The target is a carrier domain-containing protein from Micromonosporaceae, possibly one domain of a longer chain, and the binder is an antibody Fv with a heavy and a light chain.

Target: MQATFAAVAERISVTSGVAVDRLRPETTLKELALDSFLLVEMAVDLQEEFDAIFTQEDLHRVSTVGDLVELLNTTQAADVRARSAANHG

Starting antibody: VH: QVQLVESGGGSVQPGRSLRLSCEASGFTLSNGNMHWVRQPPGKGLEWVSSIDDIIDIIAYADSVKGRFTISRDNARNSLYLQMNSLRLEDTAFYYCAKWEVGGDDWGDYPTYWGQGTLVTVSS VL: QSVLTQPPSASGTPGQRVTISCSGSSSNIGANSVYWYQQLPGTAPKLLIYRNNNRPSGVPDRFSGSRSGTSASLAISGLRSEDEADYYCAAADNSLGIKRVFGTGTKVTVL

Here is the predicted structure of the unmutated complex.
């Protein structure tokens, strides 16, 4: 399932308390006053919602909300499994 | 393997200072969410302070704000708690902890705790 | 200051089910995941349940957690003597940044 900025922004609003209409793709995760613990928890919830697979290291490279949306869409579970199977030959 | 070792506890009179240290091994502190948690003997756990350098956040419990300072020394892979103006109610075991979250694909990412160091404040 | 309320004690005989409640607010349990810690006498706390209902490796499946609204619960089924310990819930609290709160603690006694 493709992640949209709107869906991700709704999740961030719930977790951070920042109003959804103040979120932009360029909003940094640092601005949200979420520590790395809460950021990881939110990211895990998003992985489950959008069926994505990425690592904690992948998350640490994300700077903005837009980057997070892109991470979710480039790490769809079906695509990750296909790449893993091809590499394990 | 992650290991946290606290030191610097002891007995002091009210109004004095102590500095607690926590040395980490098996991970790099500069990429983590680290905490001090205290427990008065025979009582419950109380969060004291946290530091997270990924997002530049430092936080303190109201009971210690203005008296305690959390800091980190990346070269020594160590976390510190400077405790000034100590009071009787600051008497506790002080634990250093790393608070992590894992997803299903990340395996278990438990919170790691040191074994604690005792601070006693008494006249 | 703790803002999560737990009963001070709970007890059961071996084999029974014991539940421990944890009551919070919209800014902590209502918004964030609940963690449970077991503290055996004379030891540091140990993670028992993460993200409401997940068990780390090595934690038996007789420990289970749940979260609903602003409350959470830990259940211990098939109670054993080694389960005699203090149990704490914890959550982040969003009302003042990244503050964390612990529950008041529940002493579980095996009769």
């Amino acid at each position: 399932m493709q992640a949209t900025f709107a869906a991700v922004a709704e999740r961030i609003s719930v977790t951070s308390g920042v109003a959804v209409d103040r979120l932009r793709p360029e909003t940094t995760l640092k601005e949200l006053a979420l520590d790395s613990f809460l950021l990881v928890e939110m990211a895990v919830d998003l992985q489950e919602e959008f069926d994505a697979i990425f690592t904690q290291e992948d998350l640490h490279r994300v700077s903005t909300v837009g980057d997070l949306v892109e991470l979710l869409n480039t790490t769809q579970a079906a695509d990750v499994r296909a790449r893993s199977a091809a590499n394990h030959g | 393997q992650v290991q946290l070792v606290e030191s610097g506890g002891g007995s002091v009179q009210p109004g004095r200072s102590l500095r607690l240290s926590c040395e980490a091994s098996g991970f790099t502190l500069s990429n983590g969410n680290m905490h001090w948690v205290r427990q008065p003997p025979g009582k419950g756990l109380e969060w004291v302070s946290s530091i997270d350098d990924i997002i530049d956040i430092i936080a303190y419990a109201d009971s210690v704000k203005g008296r305690f300072t959390i800091s980190r020394d990346n070269a020594r892979n160590s976390l510190y708690l400077q405790m000034n103006s100590l009071r009787l109610e600051d008497t506790a075991f002080y634990y250093c902890a790393k608070w992590e979250v894992g997803g299903d694909d990340w395996g278990d990412y438990p919170t790691y705790w040191g074994q604690g160091t005792l601070v006693t404040v008494s006249s | 200051q703790s803002v999560l309320t737990q009963p001070p004690s709970a007890s059961g005989t071996p084999g029974q089910r014991v539940t421990i409640s944890c009551s919070g607010s919209s800014s902590n349990i209502g918004a964030n995941s609940v963690y449970w810690y077991q503290q055996l006498p004379g030891t540091a706390p140990k993670l028992l349940i993460y993200r409401n209902n997940n068990r780390p490796s090595g934690v038996p499946d007789r420990f289970s957690g749940s979260r609903s609204g602003t409350s959470a619960s830990l259940a211990i089924s098939g109670l054993r003597s080694e389960d005699e310990a203090d149990y704490y819930c914890a959550a982040a609290d969003n009302s003042l940044g990244i503050k964390r709160v612990f529950g008041t603690g529940t002493k579980v006694t095996v009769l």

Every structure and every effect on binding described here is a structure prediction model's estimate, plausible but never measured. Residues are numbered sequentially along each chain.

The first mutant carries one mutation, I54->S in the second CDR of the heavy chain. In the starting antibody, which serves as the first template, I54 packs against S36 and H60 of the target. The change brings a predicted loss, and the template stays as it is. The model does not settle on a trustworthy placement for S54, so its new contacts can't be read. A likely reason is that serine is smaller and more polar than isoleucine, and offers less greasy surface to pack with.

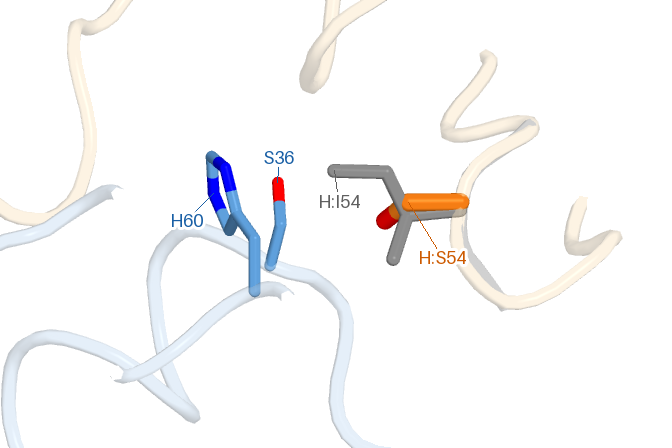
Heavy I54->S laid onto the template's pose, with the old side chain in gray, the new one in orange, and the target's S36 and H60 in blue. In every panel, a dashed line is a polar contact in that particular model; the text follows the consensus of the predictions, so the two can differ.

The second mutant pairs heavy N33->E, in the first CDR, with light I98->F, in the third. Heavy N33 hydrogen-bonds to the target's D35 and rests against it, while light I98 packs on L34 and D35. Together the two mutations cost a great deal of predicted affinity, and the template is kept. Neither new side chain gets a reliable position. Glutamate would put a negative charge near the negative D35, which probably hurts, but the pair can't be separated, so the phenylalanine may share the blame.

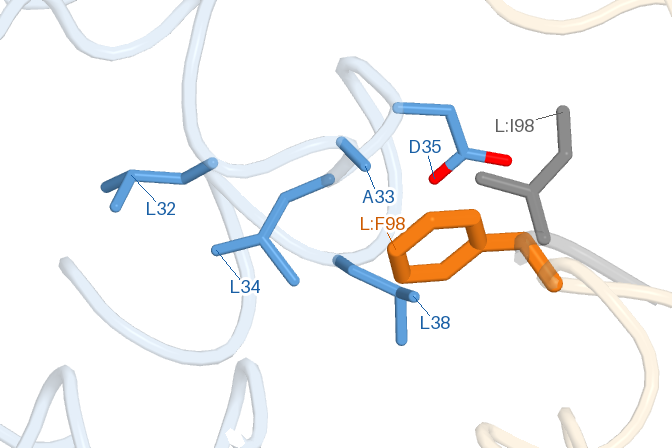
Light I98->F laid onto the template's pose, beside the target's L32, A33, L34, D35 and L38.

The next mutation is light N32->F, in the first CDR. N32 only grazes the target's T15 and L38. With phenylalanine there, the model predicts a clear gain, and this mutant becomes the new template. F32 now packs firmly on T15 and L38. Nearby, light A31 reaches V14, and on the heavy chain W106 touches Q47 and Y109 touches F37. There is a price: light R51 loses its salt bridge with D45, and light I98 its contact with D35. The gain probably comes from swapping a small polar side chain for a large apolar one beside the greasy L38.

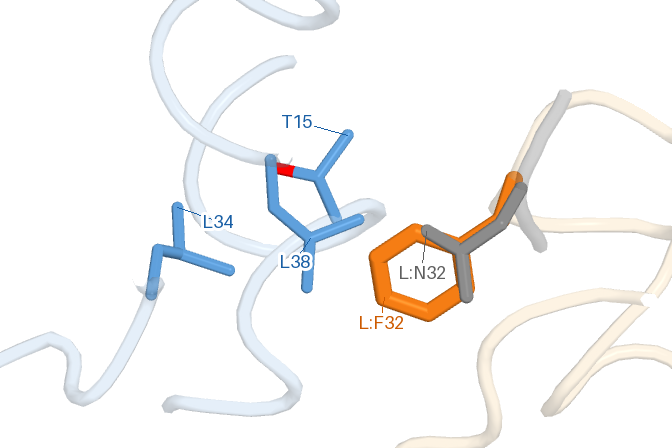
Light N32->F next to the target's T15, L34 and L38.

Three heavy-chain mutations come together in the following mutant: I55->L and I57->K in the second CDR, and G102->L in the third. In the template, I55 packs on the target's S36 and L39, I57 on A33, and G102 makes a hydrogen bond to Q56 through its own backbone. The predicted affinity improves again, so all three are carried forward. L55 now lies against K30, D35 and S36. K57 hydrogen-bonds to the backbone of K30 and L32 and packs on D35. L102 merely brushes Q56, and the old backbone bond is gone. A positive lysine beside the acidic D35 makes chemical sense, but this mutant can't say which of the three mutations matters.

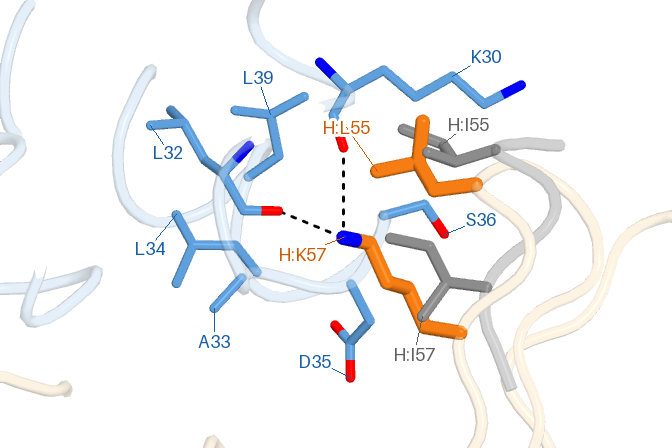
Heavy I55->L and I57->K around the target's K30, L32, A33, L34, D35, S36 and L39.

Now heavy K57 is changed to isoleucine, K57->I, alongside light R100->Y in the third CDR. K57 has the backbone hydrogen bonds and the D35 contact just described; R100 forms a salt bridge with D35 and packs on L38. The result is a predicted loss, and the template holds. I57 packs on A33 and D35 but makes no hydrogen bonds. Y100 keeps L38 and gains a hydrogen bond to D35, though not a salt bridge. Both mutations remove a positive charge close to D35, which fits the loss without showing which one weighs more.

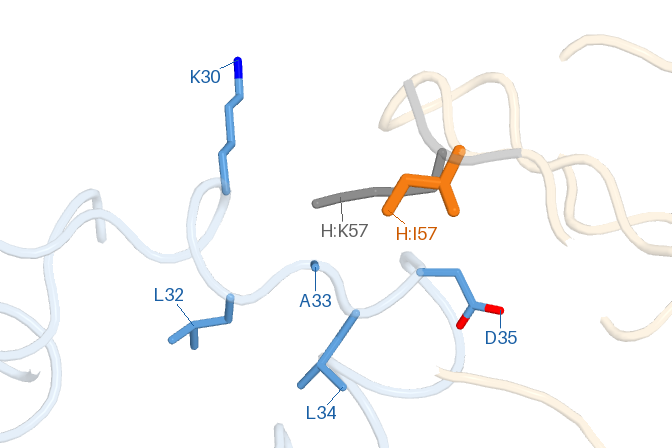
Heavy K57->I near the target's K30, L32, A33, L34 and D35.

Light F32->Y is a small edit on paper, adding a single hydroxyl group. In the template, F32 packs on T15, L34 and L38 of the target. The predicted loss is large, and phenylalanine stays. Y32 hydrogen-bonds to the backbone of T15 and still packs on T15 and L38, but no longer on L34. Meanwhile light N94 gives up its hydrogen bonds to the backbone of V14 and T15, and A31 leaves V14. The polar hydroxyl may sit poorly in a largely greasy spot, although the contacts don't fully explain so steep a drop.

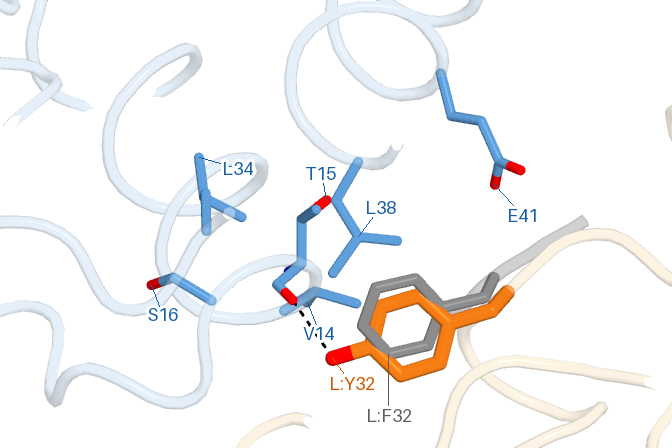
Light F32->Y among the target's V14, T15, S16, L34, L38 and E41.

Light N94 itself is mutated next, N94->Y, in the third CDR. The asparagine side chain hydrogen-bonds to the backbone of the target's V14 and T15. Replacing it causes another large predicted loss, and the template is unchanged. Y94 packs on S16 and G17 instead, and both hydrogen bonds vanish. Elsewhere, heavy K57 loses its packing on D35 and light A31 its contact with V14. Tyrosine is probably too bulky to take the place of a compact side chain that bonds to the target's backbone.

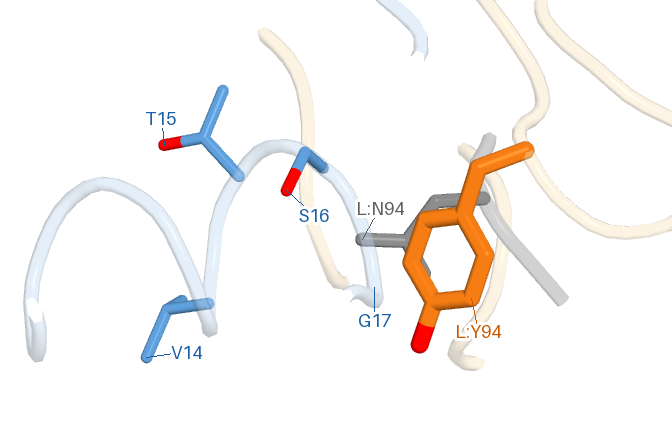
Light N94->Y beside the target's V14, T15, S16 and G17.

Two mutations in the first CDR of the light chain follow, G30->I and S33->N. Neither old residue does much: G30 skims the target's V14, and S33 skims E41. The mutant earns a predicted gain and becomes the template. I30 still does no more than skim V14, while N33 hydrogen-bonds to both E41 and D45. Light A31, between them, now makes a hydrogen bond to T15 through its backbone, and R51 packs on E41. The new polar contacts with two acidic residues make N33 the likelier contributor, but the two mutations are never tested apart.

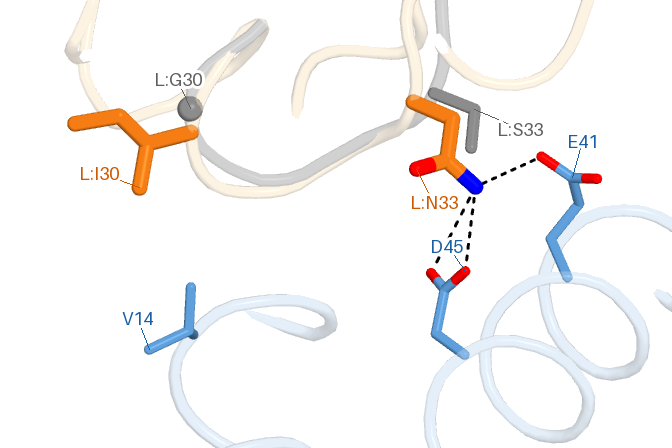
Light S33->N and G30->I with the target's V14, E41 and D45.

The next mutant changes three light-chain residues: F32->V, R51->Y and A92->I, one in each CDR. F32 packs on T15, L34 and L38 of the target; R51 forms salt bridges with E41, D45 and E48 and packs on E41 and V44; A92 packs on L38. The predicted loss is large, so the template remains. No new side chain is placed with confidence. Losing the arginine's positive charge opposite three acidic residues is a plausible cause, but the mutant can't separate that from the other two changes.

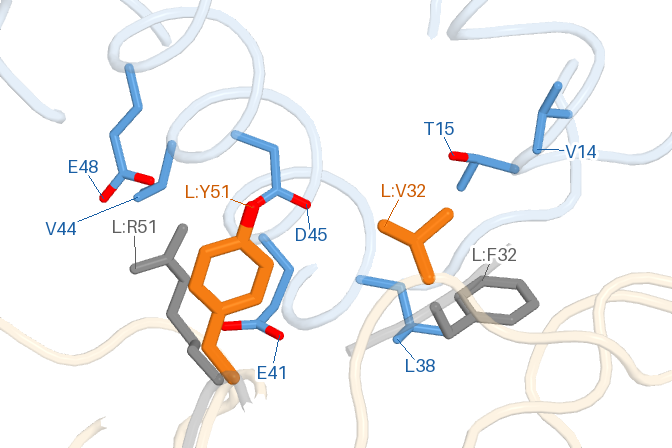
Light R51->Y and F32->V laid onto the template's pose, with the target's V14, T15, L38, E41, V44, D45 and E48.

Heavy K57->I returns, this time with light F32->L. In the current template, K57 hydrogen-bonds to the backbone of K30 and packs on D35, and F32 still covers T15, L34 and L38. The model again predicts weaker binding, and neither mutation is kept. I57 has only a slight touch on L34 and D35, and L32 packs on T15 alone. Heavy L55 also lets go of K30, and light A31 loses its backbone bond to T15. Isoleucine can't replace lysine's hydrogen bond, and leucine is smaller than phenylalanine, so both changes could contribute.

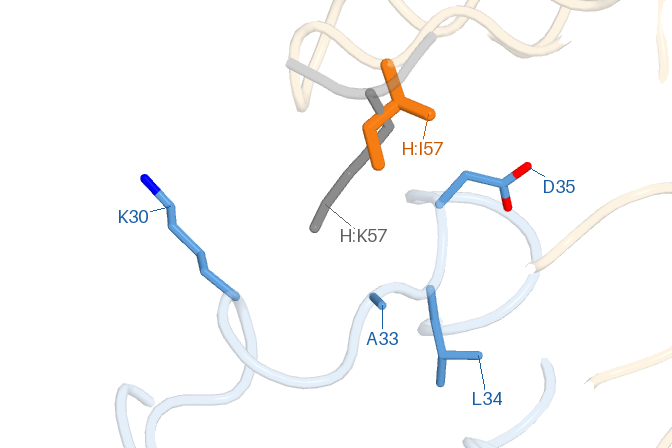
Heavy K57->I near the target's K30, A33, L34 and D35.

Light R51->Y is now made alone. The arginine has the same role as before, with salt bridges to the target's E41, D45 and E48 and packing on E41 and V44. On its own, the mutation brings a large predicted loss, and R51 stays. Y51 packs on E41 only, and the whole antibody shifts in the model. Light F32 loses L34, and N33 its hydrogen bond to E41. Here the effect belongs to one residue, and the most likely reason is that neutral tyrosine can't answer this cluster of negative charge.

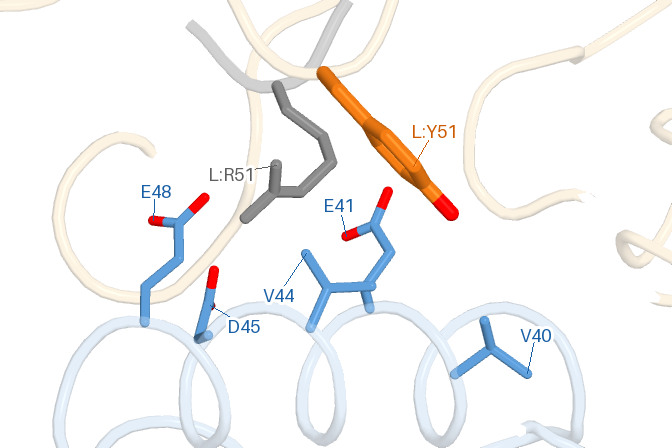
Light R51->Y facing the target's V40, E41, V44, D45 and E48.

Light R100->D reverses a charge in the third CDR. R100 forms a salt bridge with the target's D35 and packs on L38. The predicted affinity falls, and the template is kept. D100 has no lasting contact with the target, and F32 loses its contact with L34. An aspartate here would face another aspartate, and like charges repel.

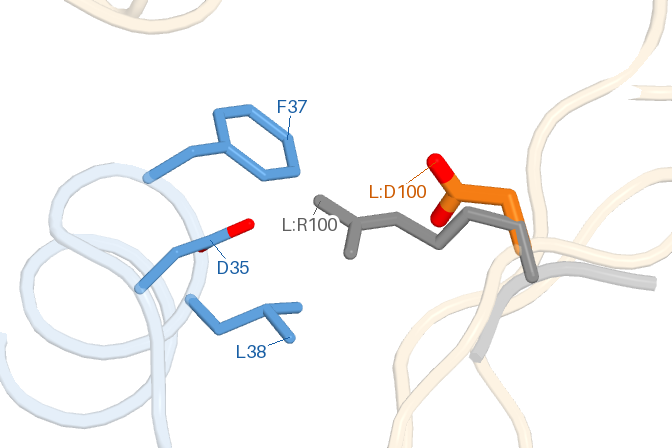
Light R100->D beside the target's D35, F37 and L38.

The same arginine changes again in a double mutant, light R100->I with I98->M. R100 has the contacts just described, and I98 packs on the target's A33 and L34. This is a predicted loss too, and the template stands. M98 keeps A33 and L34 and adds L38, whereas I100 has no steady contact. Isoleucine has no charge to pair with D35, which is probably the larger problem, though the two mutations were made together.

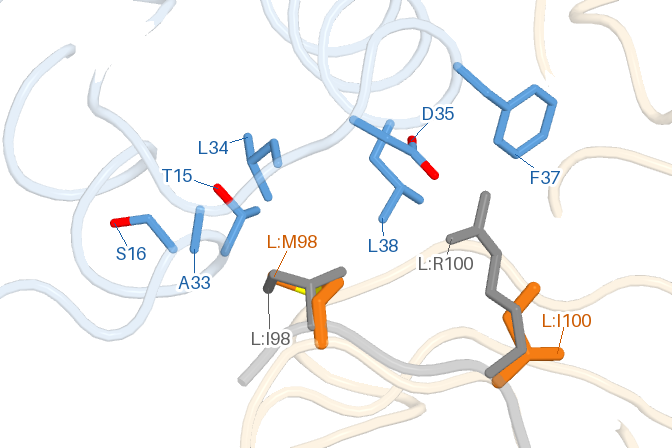
Light I98->M and R100->I among the target's T15, S16, A33, L34, D35, F37 and L38.

Another triple mutant combines heavy L55->I with light A31->L and N94->Q. L55 packs on the target's K30, D35 and S36; A31 packs on V14 and bonds to T15 through its backbone; N94 hydrogen-bonds to the backbone of V14 and T15. The predicted loss is large, and all three mutations are dropped. I55 no longer reaches S36, L31 just skims V14 and T15, and Q94 keeps only the T15 bond. The antibody also shifts, and light R51 stops packing on E41. These similar side chains may simply fit less well than the originals, but nothing shows which one starts the trouble.

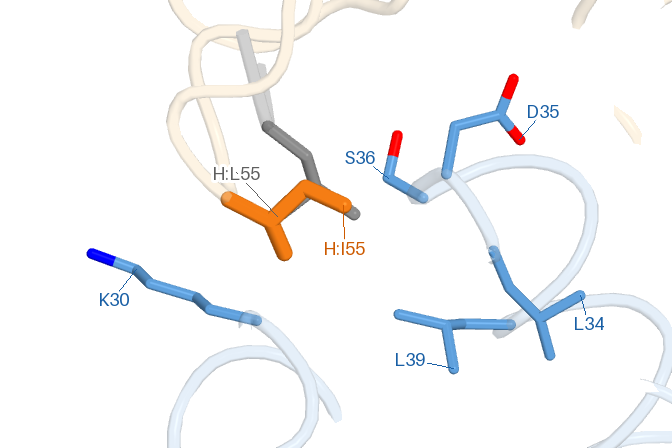
Heavy L55->I near the target's K30, L34, D35, S36 and L39.

The next mutant joins heavy N33->R and E100->W with light N33->H. Heavy N33 hydrogen-bonds to the target's D35 and packs on F37, heavy E100 hardly reaches F37, and light N33 hydrogen-bonds to E41 and D45. The model predicts a large loss, and the template doesn't change. None of the new side chains has a dependable position. Arginine's charge ought to suit D35, so charge alone is a poor explanation; all three replacements are larger, and crowding is a reasonable guess.

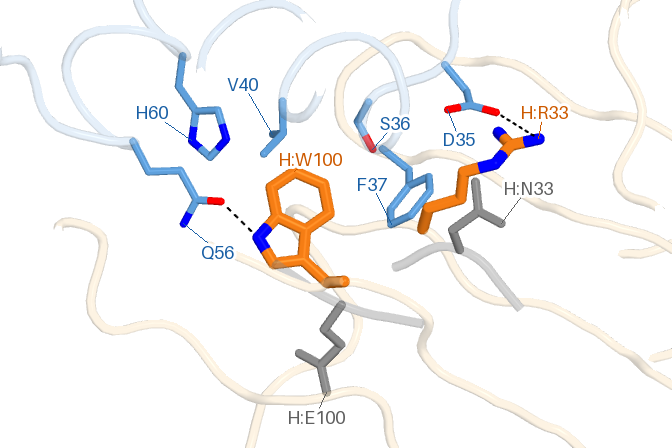
Heavy N33->R and E100->W near the target's D35, S36, F37, V40, Q56 and H60.

Light R51->Y appears once more, with heavy D52->V and D104->T. Heavy D52 hydrogen-bonds to the target's S36, both side chain and backbone, and packs on D35 and S36. Heavy D104 has no steady contact, and R51 keeps its salt bridges. Predicted binding drops sharply, and the template stays. Again the new side chains can't be placed reliably. R51->Y alone already gave a large predicted loss, so this result says little about D52, even though valine can't make its hydrogen bonds.

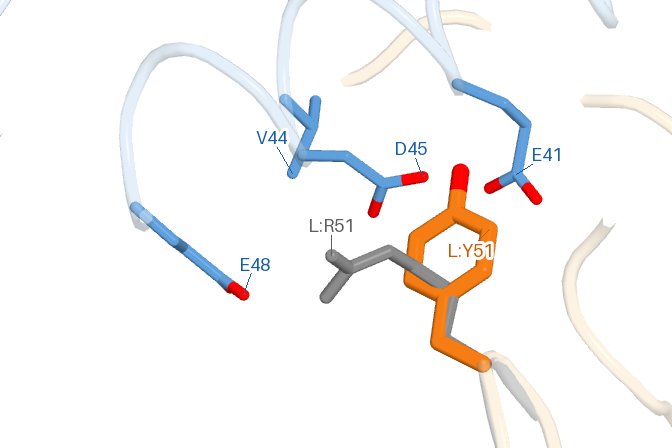
Light R51->Y laid onto the template's pose, with the target's E41, V44, D45 and E48.

One more triple mutant changes heavy L102->V and G103->L together with light R51->H. L102 and G103 both lie at the edge of the target's Q56, with little contact, while R51 has its usual salt bridges. The prediction is practically level with the template, which is therefore kept. L103 packs on V40, V44, F54, T55, Q56 and L59 and bonds to Q56 through its backbone, but heavy W106 loses V40, F54 and T55. H51 still packs on E41 and V44 and hydrogen-bonds to D45, without the salt bridges. Gains and losses may roughly cancel.

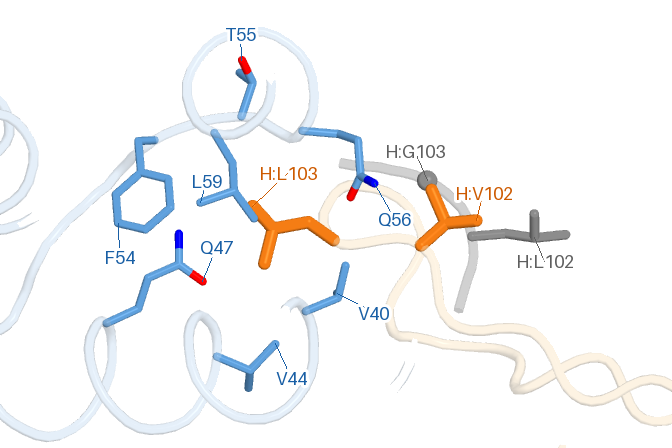
Heavy G103->L and L102->V, with the old antibody laid onto the new pose, around the target's V40, V44, Q47, F54, T55, Q56 and L59.

The best design overall is therefore the mutant that brought in light I30 and N33. It also carries light F32 and heavy L55, K57 and L102, and its predicted gain over the starting antibody is large.

Final antibody: VH: QVQLVESGGGSVQPGRSLRLSCEASGFTLSNGNMHWVRQPPGKGLEWVSSIDDILDKIAYADSVKGRFTISRDNARNSLYLQMNSLRLEDTAFYYCAKWEVLGDDWGDYPTYWGQGTLVTVSS VL: QSVLTQPPSASGTPGQRVTISCSGSSSNIIAFNVYWYQQLPGTAPKLLIYRNNNRPSGVPDRFSGSRSGTSASLAISGLRSEDEADYYCAAADNSLGIKRVFGTGTKVTVL

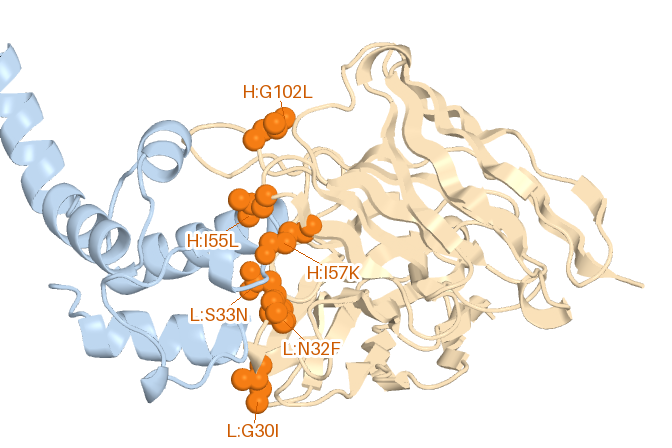
The whole final complex, target in pale blue and antibody in pale orange, with the side chains that differ from the start shown as orange spheres.

What does this target want from a binder? The predictions favor positive charge in three places. Light R51 faces the target's E41, D45 and E48, and tyrosine there is costly even as a lone change; histidine appears only in a mutant that breaks even, where other changes may compensate. Light R100 pairs with D35, and aspartate alone brings a loss, while tyrosine and isoleucine also lose in company. Heavy K57 sits by the same D35, and isoleucine loses there twice, each time with a partner.

Between these charges, the predictions favor a greasy, aromatic side chain at light 32, against T15, L34 and L38. Phenylalanine beats asparagine and tyrosine in single changes, and mutants with leucine or valine there also lose. Heavy I54 should stay apolar, since serine costs predicted affinity.

Compact polar side chains suit other spots. Light N94 holds the backbone of V14 and T15, and tyrosine is a poor substitute. Light N33 reaches E41 and D45, and heavy N33 reaches D35, but the evidence for both comes only from combined mutations. Heavy W106 and light Y35 also make broad contacts in the final model, but neither was ever changed, so their importance remains an inference. Above all, the predictions advise against placing negative charge near D35, removing the arginines, or trading a snug side chain for a bulkier one just to gain surface.